Biochemist: The target is the PTS EIIB type-4 domain-containing protein from Collinsella, and the binder is a 63-residue minibinder.
Target sequence: MAQPKILLTRIDDRFIYGQDVELWNEAVGSNLVLIVNDEIAADSRQWAPMRVAAPEGVWTRFFSVQKAIDIIHTATPRQLILIMVASPSDALALVKGGVPIAKISIGHMQAGEGKRSATPAVAVDDTDIAAFKELQKLGIELEIRYLPSFAPDSIGNLFN
Starting binder sequence: MSEKQKEIVKIIEDAIYSLAGIVERLQDGSLGEPKTKEGRETAYAAKRAMKKLFELEDKVEAL

Here is the predicted structure of the unmutated complex.
């Protein structure tokens, strides 16, 4: 069986509310956005506004991390997938669960107590850094890129 | 918001969630899009209706 066509996995804790999903779908050619987050998957009240925000021709699904792991093997060749997660820990869980992710784009990670700003849009704590290091050890390519038209920021910013 | 505005918003939200349930049923059994052309067209129509209802809700809340 052919592997799922996961064109991009993106860490962006704003998900569809960051207003950049349409640009990313267009840039990579995705037609299916998997929003993978245990809290959102458990709260169907959050789904309708996110569905409406997606452009026509792009479908959305809302899965827990475990459900995404369980269902990804059912993808057809016509399903061109963009995965969105809120954190590197959730991305790591998907990779460890066997989801065939090759590259992760880091777009937005909210600032907060205990977090250091790696870029204006990306703040990290020790847990985030540990997850990024594990992802690199597993051979996953990381890039920091806010919009498809931007040059990537240095990945070293995550670790300093 | 007035009590009348709150009542109208609840009706709008009930309609939104009814349409959302239709889309959920149409996507059931598939990772992504509904399986049939008719199902996909119905889901798009429901999404367009939901968009209009969210816009109406915003207008009512702004009164």
């Amino acid at each position: 069986m052919a592997q799922p066509k996961i064109l991009l996995t993106r860490i962006d804790d704003r998900f569809i509310y960051g207003q950049d999903v349409e640009l990313w779908n267009e840039a990579v050619g995705s037609n299916l956005v998997l929003i993978v987050n245990d809290e959102i998957a458990a709260d169907s009240r959050q789904w309708a506004p996110m569905r409406v925000a997606a452009p026509e021709g792009v479908w959305t699904r809302f899965f827990s991390v475990q459900k995404a792991i369980d269902i990804i093997h059912t993808a057809t060749p016509r399903q061109l997938i963009l995965i969105m997660v809120a954190s590197p820990s959730d991305a790591l869980a998907l990779v460890k669960g066997g989801v065939p992710i090759a590259k992760i784009s880091i777009g937005h990670m909210q600032a907060g107590e205990g977090k250091r700003s790696a870029t204006p849009a990306v703040a990290v704590d020790d847990t985030d850094i540990a997850a990024f290091k594990e992802l690199q050890k597993l051979g996953i390519e990381l890039e920091i890129r806010y919009l498809p038209s931007f040059a990537p920021d240095s990945i070293g910013n995550l670790f300093n | 918001m007035s009590e009348k505005q709150k009542e109208i918003v609840k009706i709008i939200e009930d309609a939104i969630y009814s349409l959302a349930g239709i889309v959920e049923r149409l996507q059931d059994g598939s990772l992504g899009e509904p399986k049939t052309k008719e199902g996909r067209e119905t889901a798009y129509a429901a999404k367009r209706a939901m968009k209009k209802l969210f816009e109406l809700e915003d207008k009512v809340e702004a009164l």
Every structure and outcome we discuss is a computer prediction, not a laboratory measurement. The first design makes one change in helix 1, E24->F. What happens?

Structural biologist: A large predicted loss, so the starting design stays the reference. E24 lies against the target's W47. With F24 the modelling settles on no trustworthy placement, so its new contacts can't be read. A bulky ring may simply suit this spot poorly.

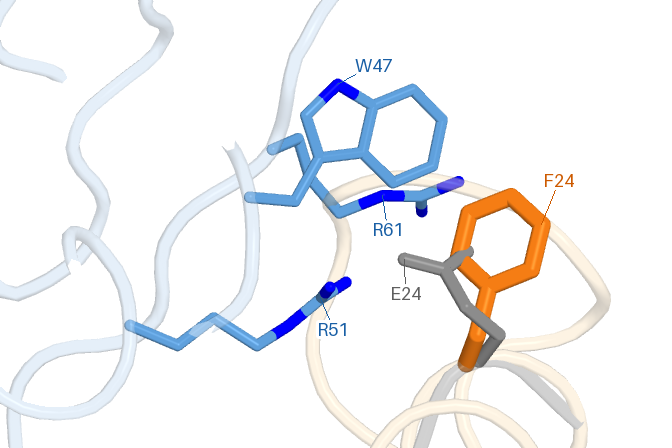
E24->F, with the old side chain gray, the new one orange and the target's W47, R51 and R61 blue, laid onto the earlier design's pose. In every panel, a dashed line is a polar contact in that particular model; some don't hold up in repeat predictions, and the text doesn't count them.

Biochemist: Next, E33->S in the loop plus F54->Y in helix 2.

Structural biologist: Together they are predicted to destabilize the complex badly, and the reference is unchanged. E33 hydrogen-bonds to the target's Q79 and rests on its W59, while F54 sits on A48, P49 and V52. Neither new side chain is placed reliably. Serine is too short to replace much of glutamate's reach, and tyrosine brings a polar hydroxyl to a greasy patch, but the pair can't say which matters more.

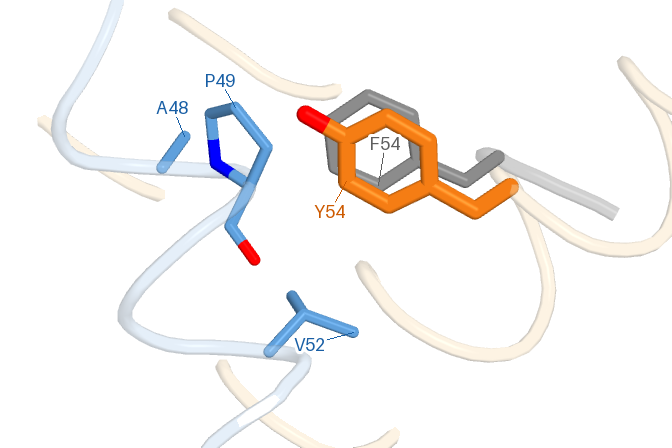
F54->Y beside the target's A48, P49 and V52.

Biochemist: Now two loop changes, L31->Q plus E33->H.

Structural biologist: Predicted affinity falls steeply, and the reference stands. L31 is buried among the target's L32, F63, I71, A75 and Q79, and its backbone hydrogen-bonds to R61. The model gives no dependable position for Q31 or H33. A polar glutamine is probably a poor match for so greasy a pocket, though H33 may share the blame.

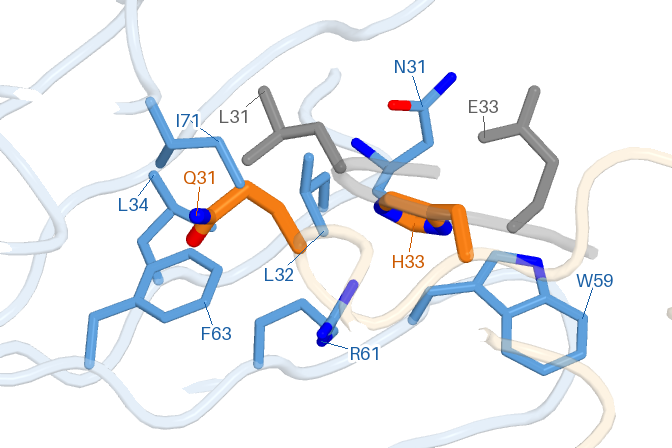
L31->Q and E33->H near the target's L32, L34, W59, R61, F63 and I71, laid onto the earlier design's pose.

Biochemist: In helix 2, Y44->N.

Structural biologist: A predicted gain, and N44 is carried into the new reference. That is surprising from the contacts alone. Y44 packs against the target's G57 and W59 and hydrogen-bonds to W59 and to the backbone of G57. N44 keeps only the packing on W59, while the binder's M50 picks up A48. That small addition doesn't obviously pay for what is lost, so the contacts leave the gain unexplained.

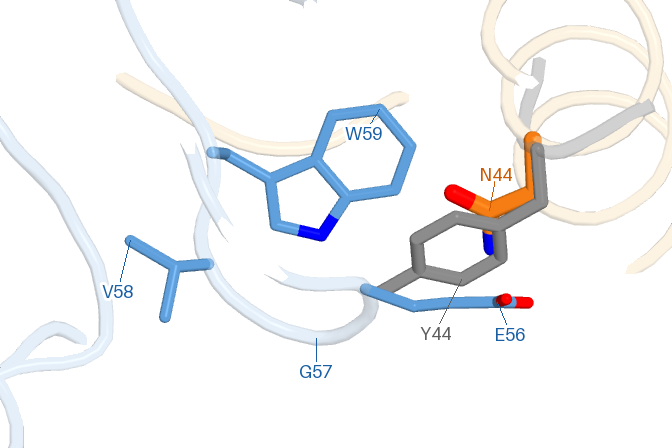
Y44->N beside the target's E56, G57, V58 and W59.

Biochemist: With N44 in place, E13->V in helix 1 plus R40->P in helix 2.

Structural biologist: This design takes a large predicted loss and is dropped. E13 has no lasting contact with the target, whereas R40 lies on its W59. Neither replacement can be placed with confidence. Proline tends to break helices, so P40 is the likelier culprit, but E13->V was not tested alone.

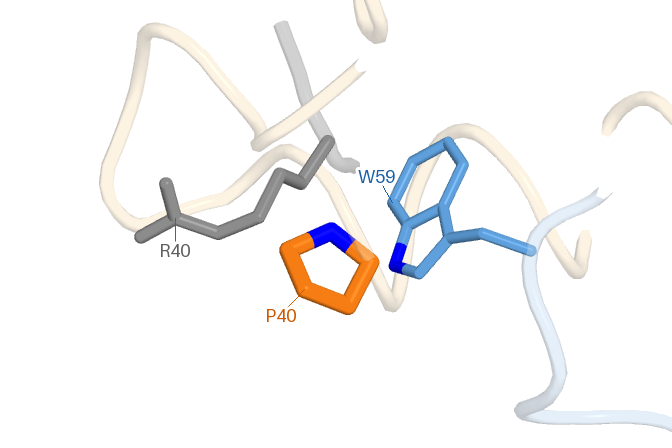
R40->P beside the target's W59.

Biochemist: Then E24->K in helix 1 plus L31->E in the loop.

Structural biologist: The complex is predicted to be strongly destabilized, so the N44 design remains the reference. There, E24 packs on the target's W47 and forms a salt bridge with R51, and L31 fills the greasy pocket, now touching L34 as well. The modelled positions of K24 and E31 are both unreliable. Putting a charge into that pocket is a plausible cause, though the two changes can't be separated.

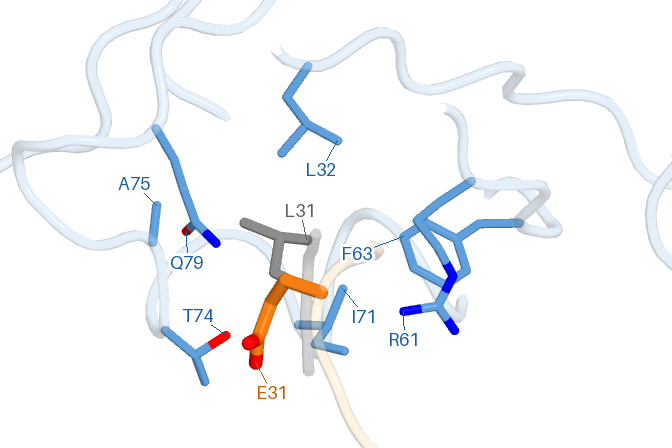
L31->E near the target's L32, R61, F63, I71, T74, A75 and Q79, laid onto the earlier design's pose.

Biochemist: Two helix 2 changes now, R40->Y plus N44->S.

Structural biologist: Predicted affinity drops sharply, and neither change is kept. Y40 still packs on the target's W59, as R40 does, but S44 loses N44's hold on that tryptophan. The loop shifts too: S30's backbone hydrogen bond moves from R61 to Q79, and its side chain bonds to the backbone of T74. Q27 swaps its bonds to the backbone of T60 and from its own backbone to R61 for a side-chain bond to R61. Serine may be too short at 44, but the pair doesn't isolate it.

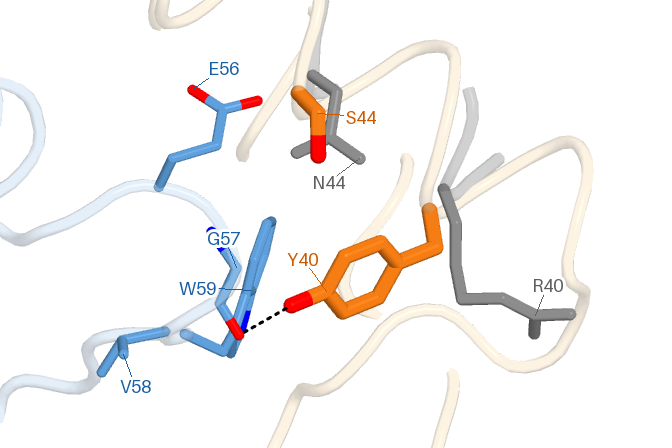
R40->Y and N44->S near the target's E56, G57, V58 and W59.

Biochemist: Back in helix 1, E13->Y plus Y17->S.

Structural biologist: A plain predicted loss, so the reference holds. Y13 finds no steady contact, just like E13. Y17 packs on the target's R45 and A48 and hydrogen-bonds to the backbone of R45; S17 does none of this, and M50 also lets go of A48. The small serine probably can't span the gap that tyrosine fills.

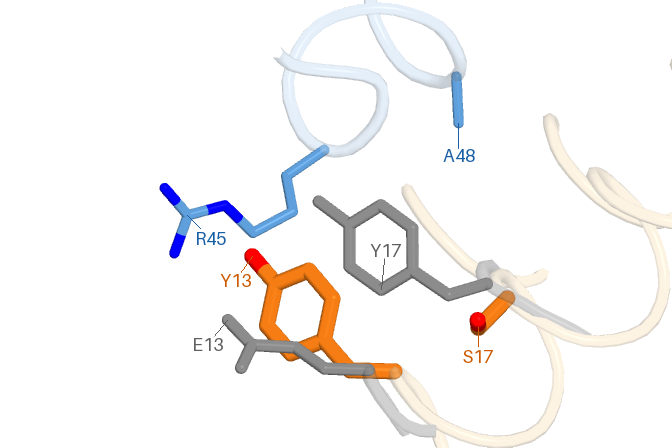
Y17->S and E13->Y near the target's R45 and A48.

Biochemist: L31->I in the loop plus E61->K near the end of helix 2?

Structural biologist: This pair is predicted to stabilize the complex, and both changes join the reference. I31 keeps the target's L34, F63, I71 and A75 and adds I72, but gives up L32, Q79 and the backbone hydrogen bond to R61. Residue 61 has no steady contact before or after. Isoleucine keeps the pocket greasy, which fits the result, yet the contacts don't show where the gain comes from or how the two changes share it.

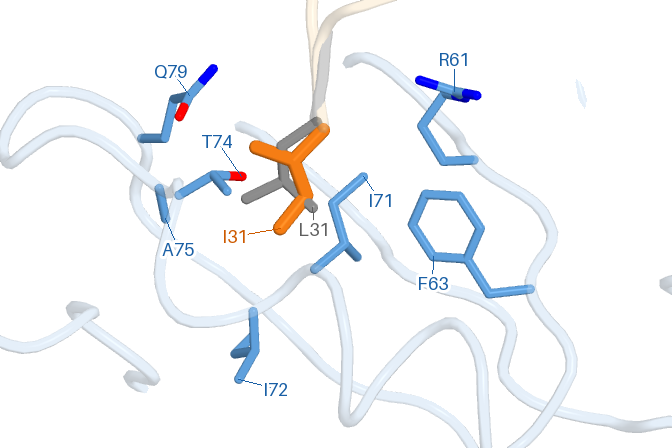
L31->I near the target's R61, F63, I71, I72, T74, A75 and Q79.

Biochemist: On that reference, K51->I in helix 2.

Structural biologist: Predicted affinity falls, and K51 stays. K51 makes only glancing contact with the target's V52, while I51 packs on it properly. At the same time, the binder's R48 loses its salt bridge with E56. Losing that charge pair may outweigh the added greasy contact.

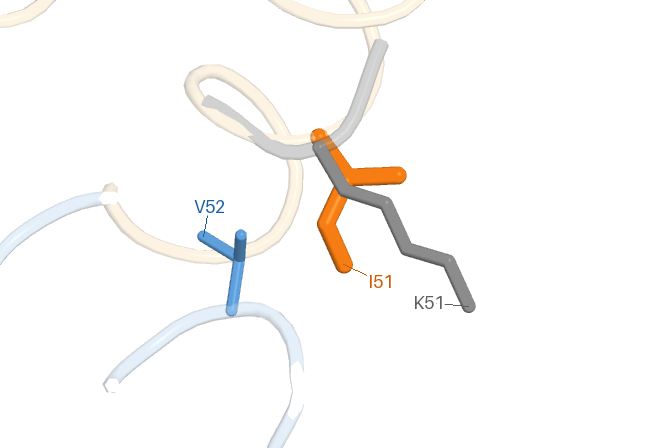
K51->I beside the target's V52.

Biochemist: Helix 1 again, E24->Y.

Structural biologist: A large predicted loss, leaving the reference as it was. E24 packs on the target's W47 and pairs with the positive charge of R51. Y24 has no believable modelled placement. As with F24, a bulky ring seems unwelcome here, and tyrosine's hydroxyl doesn't rescue it.

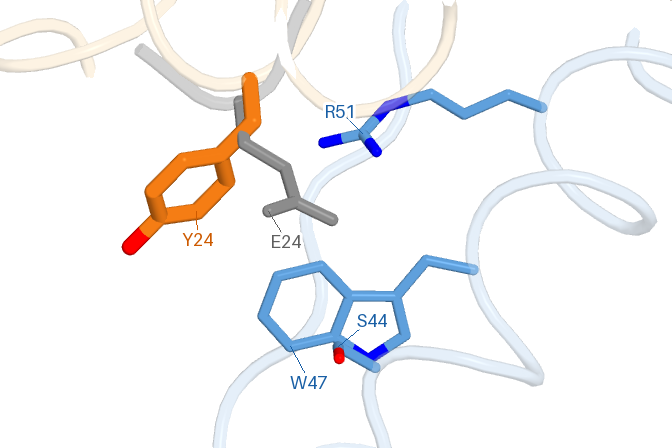
E24->Y near the target's S44, W47 and R51.

Biochemist: One turn earlier in the same helix, A20->D.

Structural biologist: A predicted gain, and D20 enters the reference. A20 only grazes the target's A48; D20 packs on it and forms a salt bridge with R51. Nearby, E24 adds a salt bridge with R61 and K47 packs on R51, while I31 trades F63 for L32. Since this is a single change, the gain belongs to it, and a negative charge facing arginines is the likely reason.

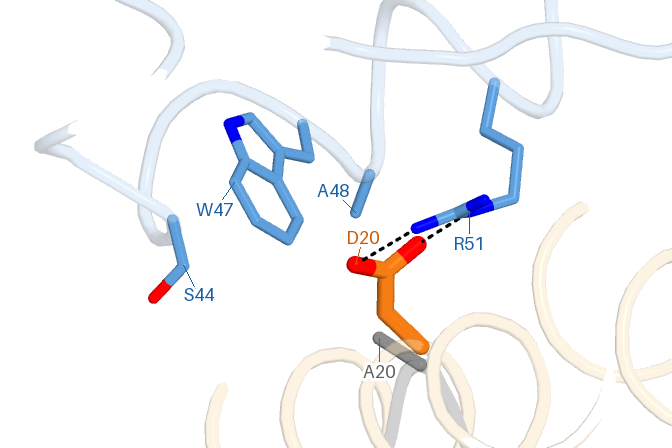
A20->D near the target's S44, W47, A48 and R51.

Biochemist: With D20 kept, Y17->H in helix 1 plus P34->L in the loop.

Structural biologist: Predicted affinity falls, so both are dropped. H17 still packs on the target's R45 and adds S44, and L34 stays on W59 as P34 did. The losses lie elsewhere: Q27 leaves W59, I31 leaves L32, and S30 exchanges its backbone bond to R61 for bonds to T74 and Q79. The disturbed loop may be the cause, but neither change can be singled out.

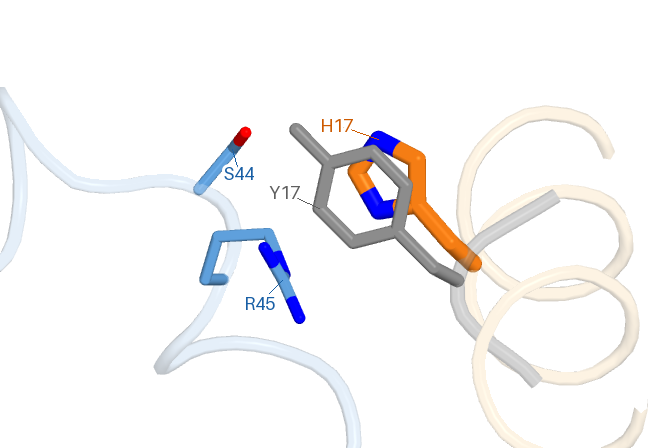
Y17->H near the target's S44 and R45.

Biochemist: In helix 2, R40->A.

Structural biologist: No real change is predicted, and the reference keeps R40. Both arginine and the much smaller alanine pack on the target's W59. That suggests arginine's charge and length count for little here.

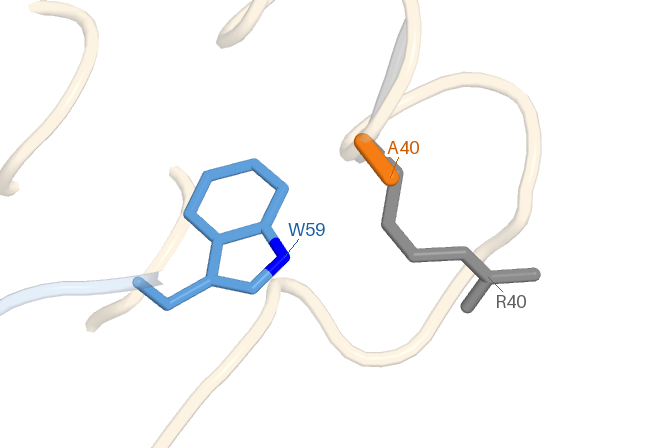
R40->A beside the target's W59.

Biochemist: E24->K in helix 1 plus D28->E in the loop?

Structural biologist: Predicted affinity stays about level, and the reference is retained. K24 still packs on the target's W47 but loses E24's salt bridges with R51 and R61. I31 regains F63, and residue 28 has no steady contact either way. D20 still faces R51, which may soften the loss of charge at 24.

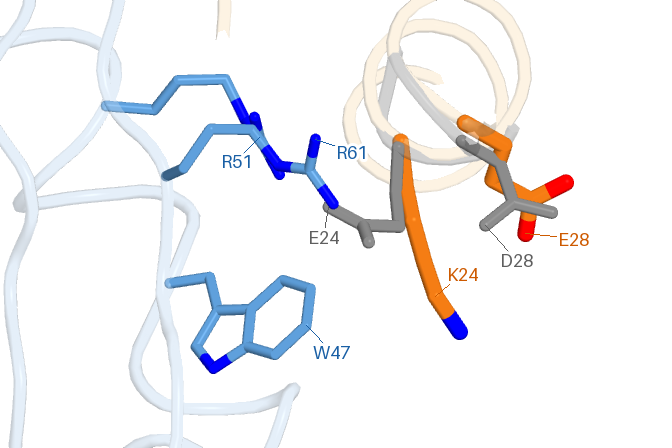
E24->K and D28->E near the target's W47, R51 and R61.

Biochemist: P34->Q in the loop plus R40->K in helix 2.

Structural biologist: A large predicted loss, and the reference stands. Q34 still packs on the target's W59, while K40 only brushes it. E33 turns to T76 and R78, Q27 leaves W59, S30 loses its backbone bond to R61, and I31 loses I72. Because A40 was tolerated, the rearranged loop looks a likelier cause than the weaker contact at 40, but the pair leaves this open.

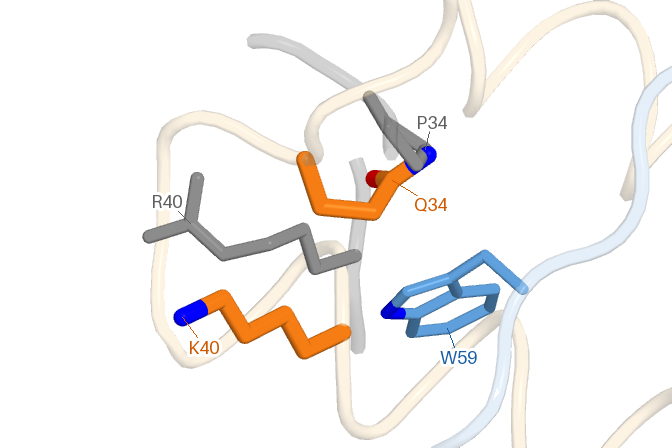
P34->Q and R40->K near the target's W59.

Biochemist: And K51->L in helix 2?

Structural biologist: Predicted affinity is essentially unchanged, so K51 remains. L51 packs on the target's V52, where K51 barely reaches it. The extra greasy contact seems to add little.

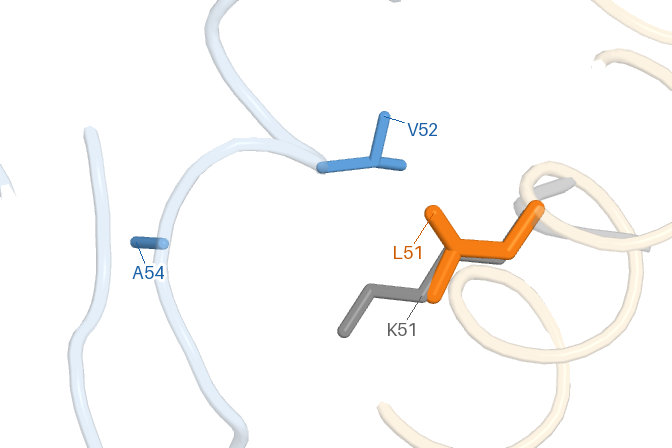
K51->L near the target's V52 and A54.

Biochemist: Which design comes out best, and what does it carry?

Structural biologist: The reference with D20, I31, N44 and K61. It shows a large predicted gain over the starting design, with a confidently modelled interface.
Best binder sequence: MSEKQKEIVKIIEDAIYSLDGIVERLQDGSIGEPKTKEGRETANAAKRAMKKLFELEDKVKAL

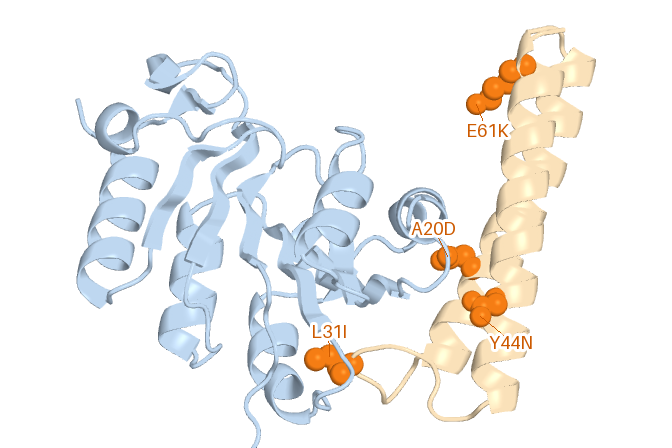
The whole complex, target pale blue and binder pale orange, with the side chains that differ from the start as orange spheres.

Biochemist: So what does this target want from a binder?

Structural biologist: The predictions favor a greasy side chain at binder position 31, leucine or isoleucine, to fill the pocket lined by the target's L32, L34, I71, I72 and A75. Glutamine and glutamate there each came with large losses, though always beside another change.

Facing the target's R51 and R61, helix 1 does well with negative charge. D20 is the clearest case, having gained on its own. At 24, glutamate serves well and lysine was tolerated alongside D28->E, but phenylalanine and tyrosine each failed alone in the predictions. Y17 is worth keeping for its contact with R45, since serine and histidine both came in losing pairs.

The target's W59 is a broad surface for the loop and helix 2. Asparagine at 44 is predicted to beat tyrosine; at 40, alanine does as well as arginine, while proline is best avoided in the helix. E33 and P34 are safer left alone, as every design that changed them lost, always in pairs. F54 suits the greasy patch of A48, P49 and V52, though its one replacement was also paired. At 51, more grease is not predicted to help: leucine is neutral and isoleucine loses.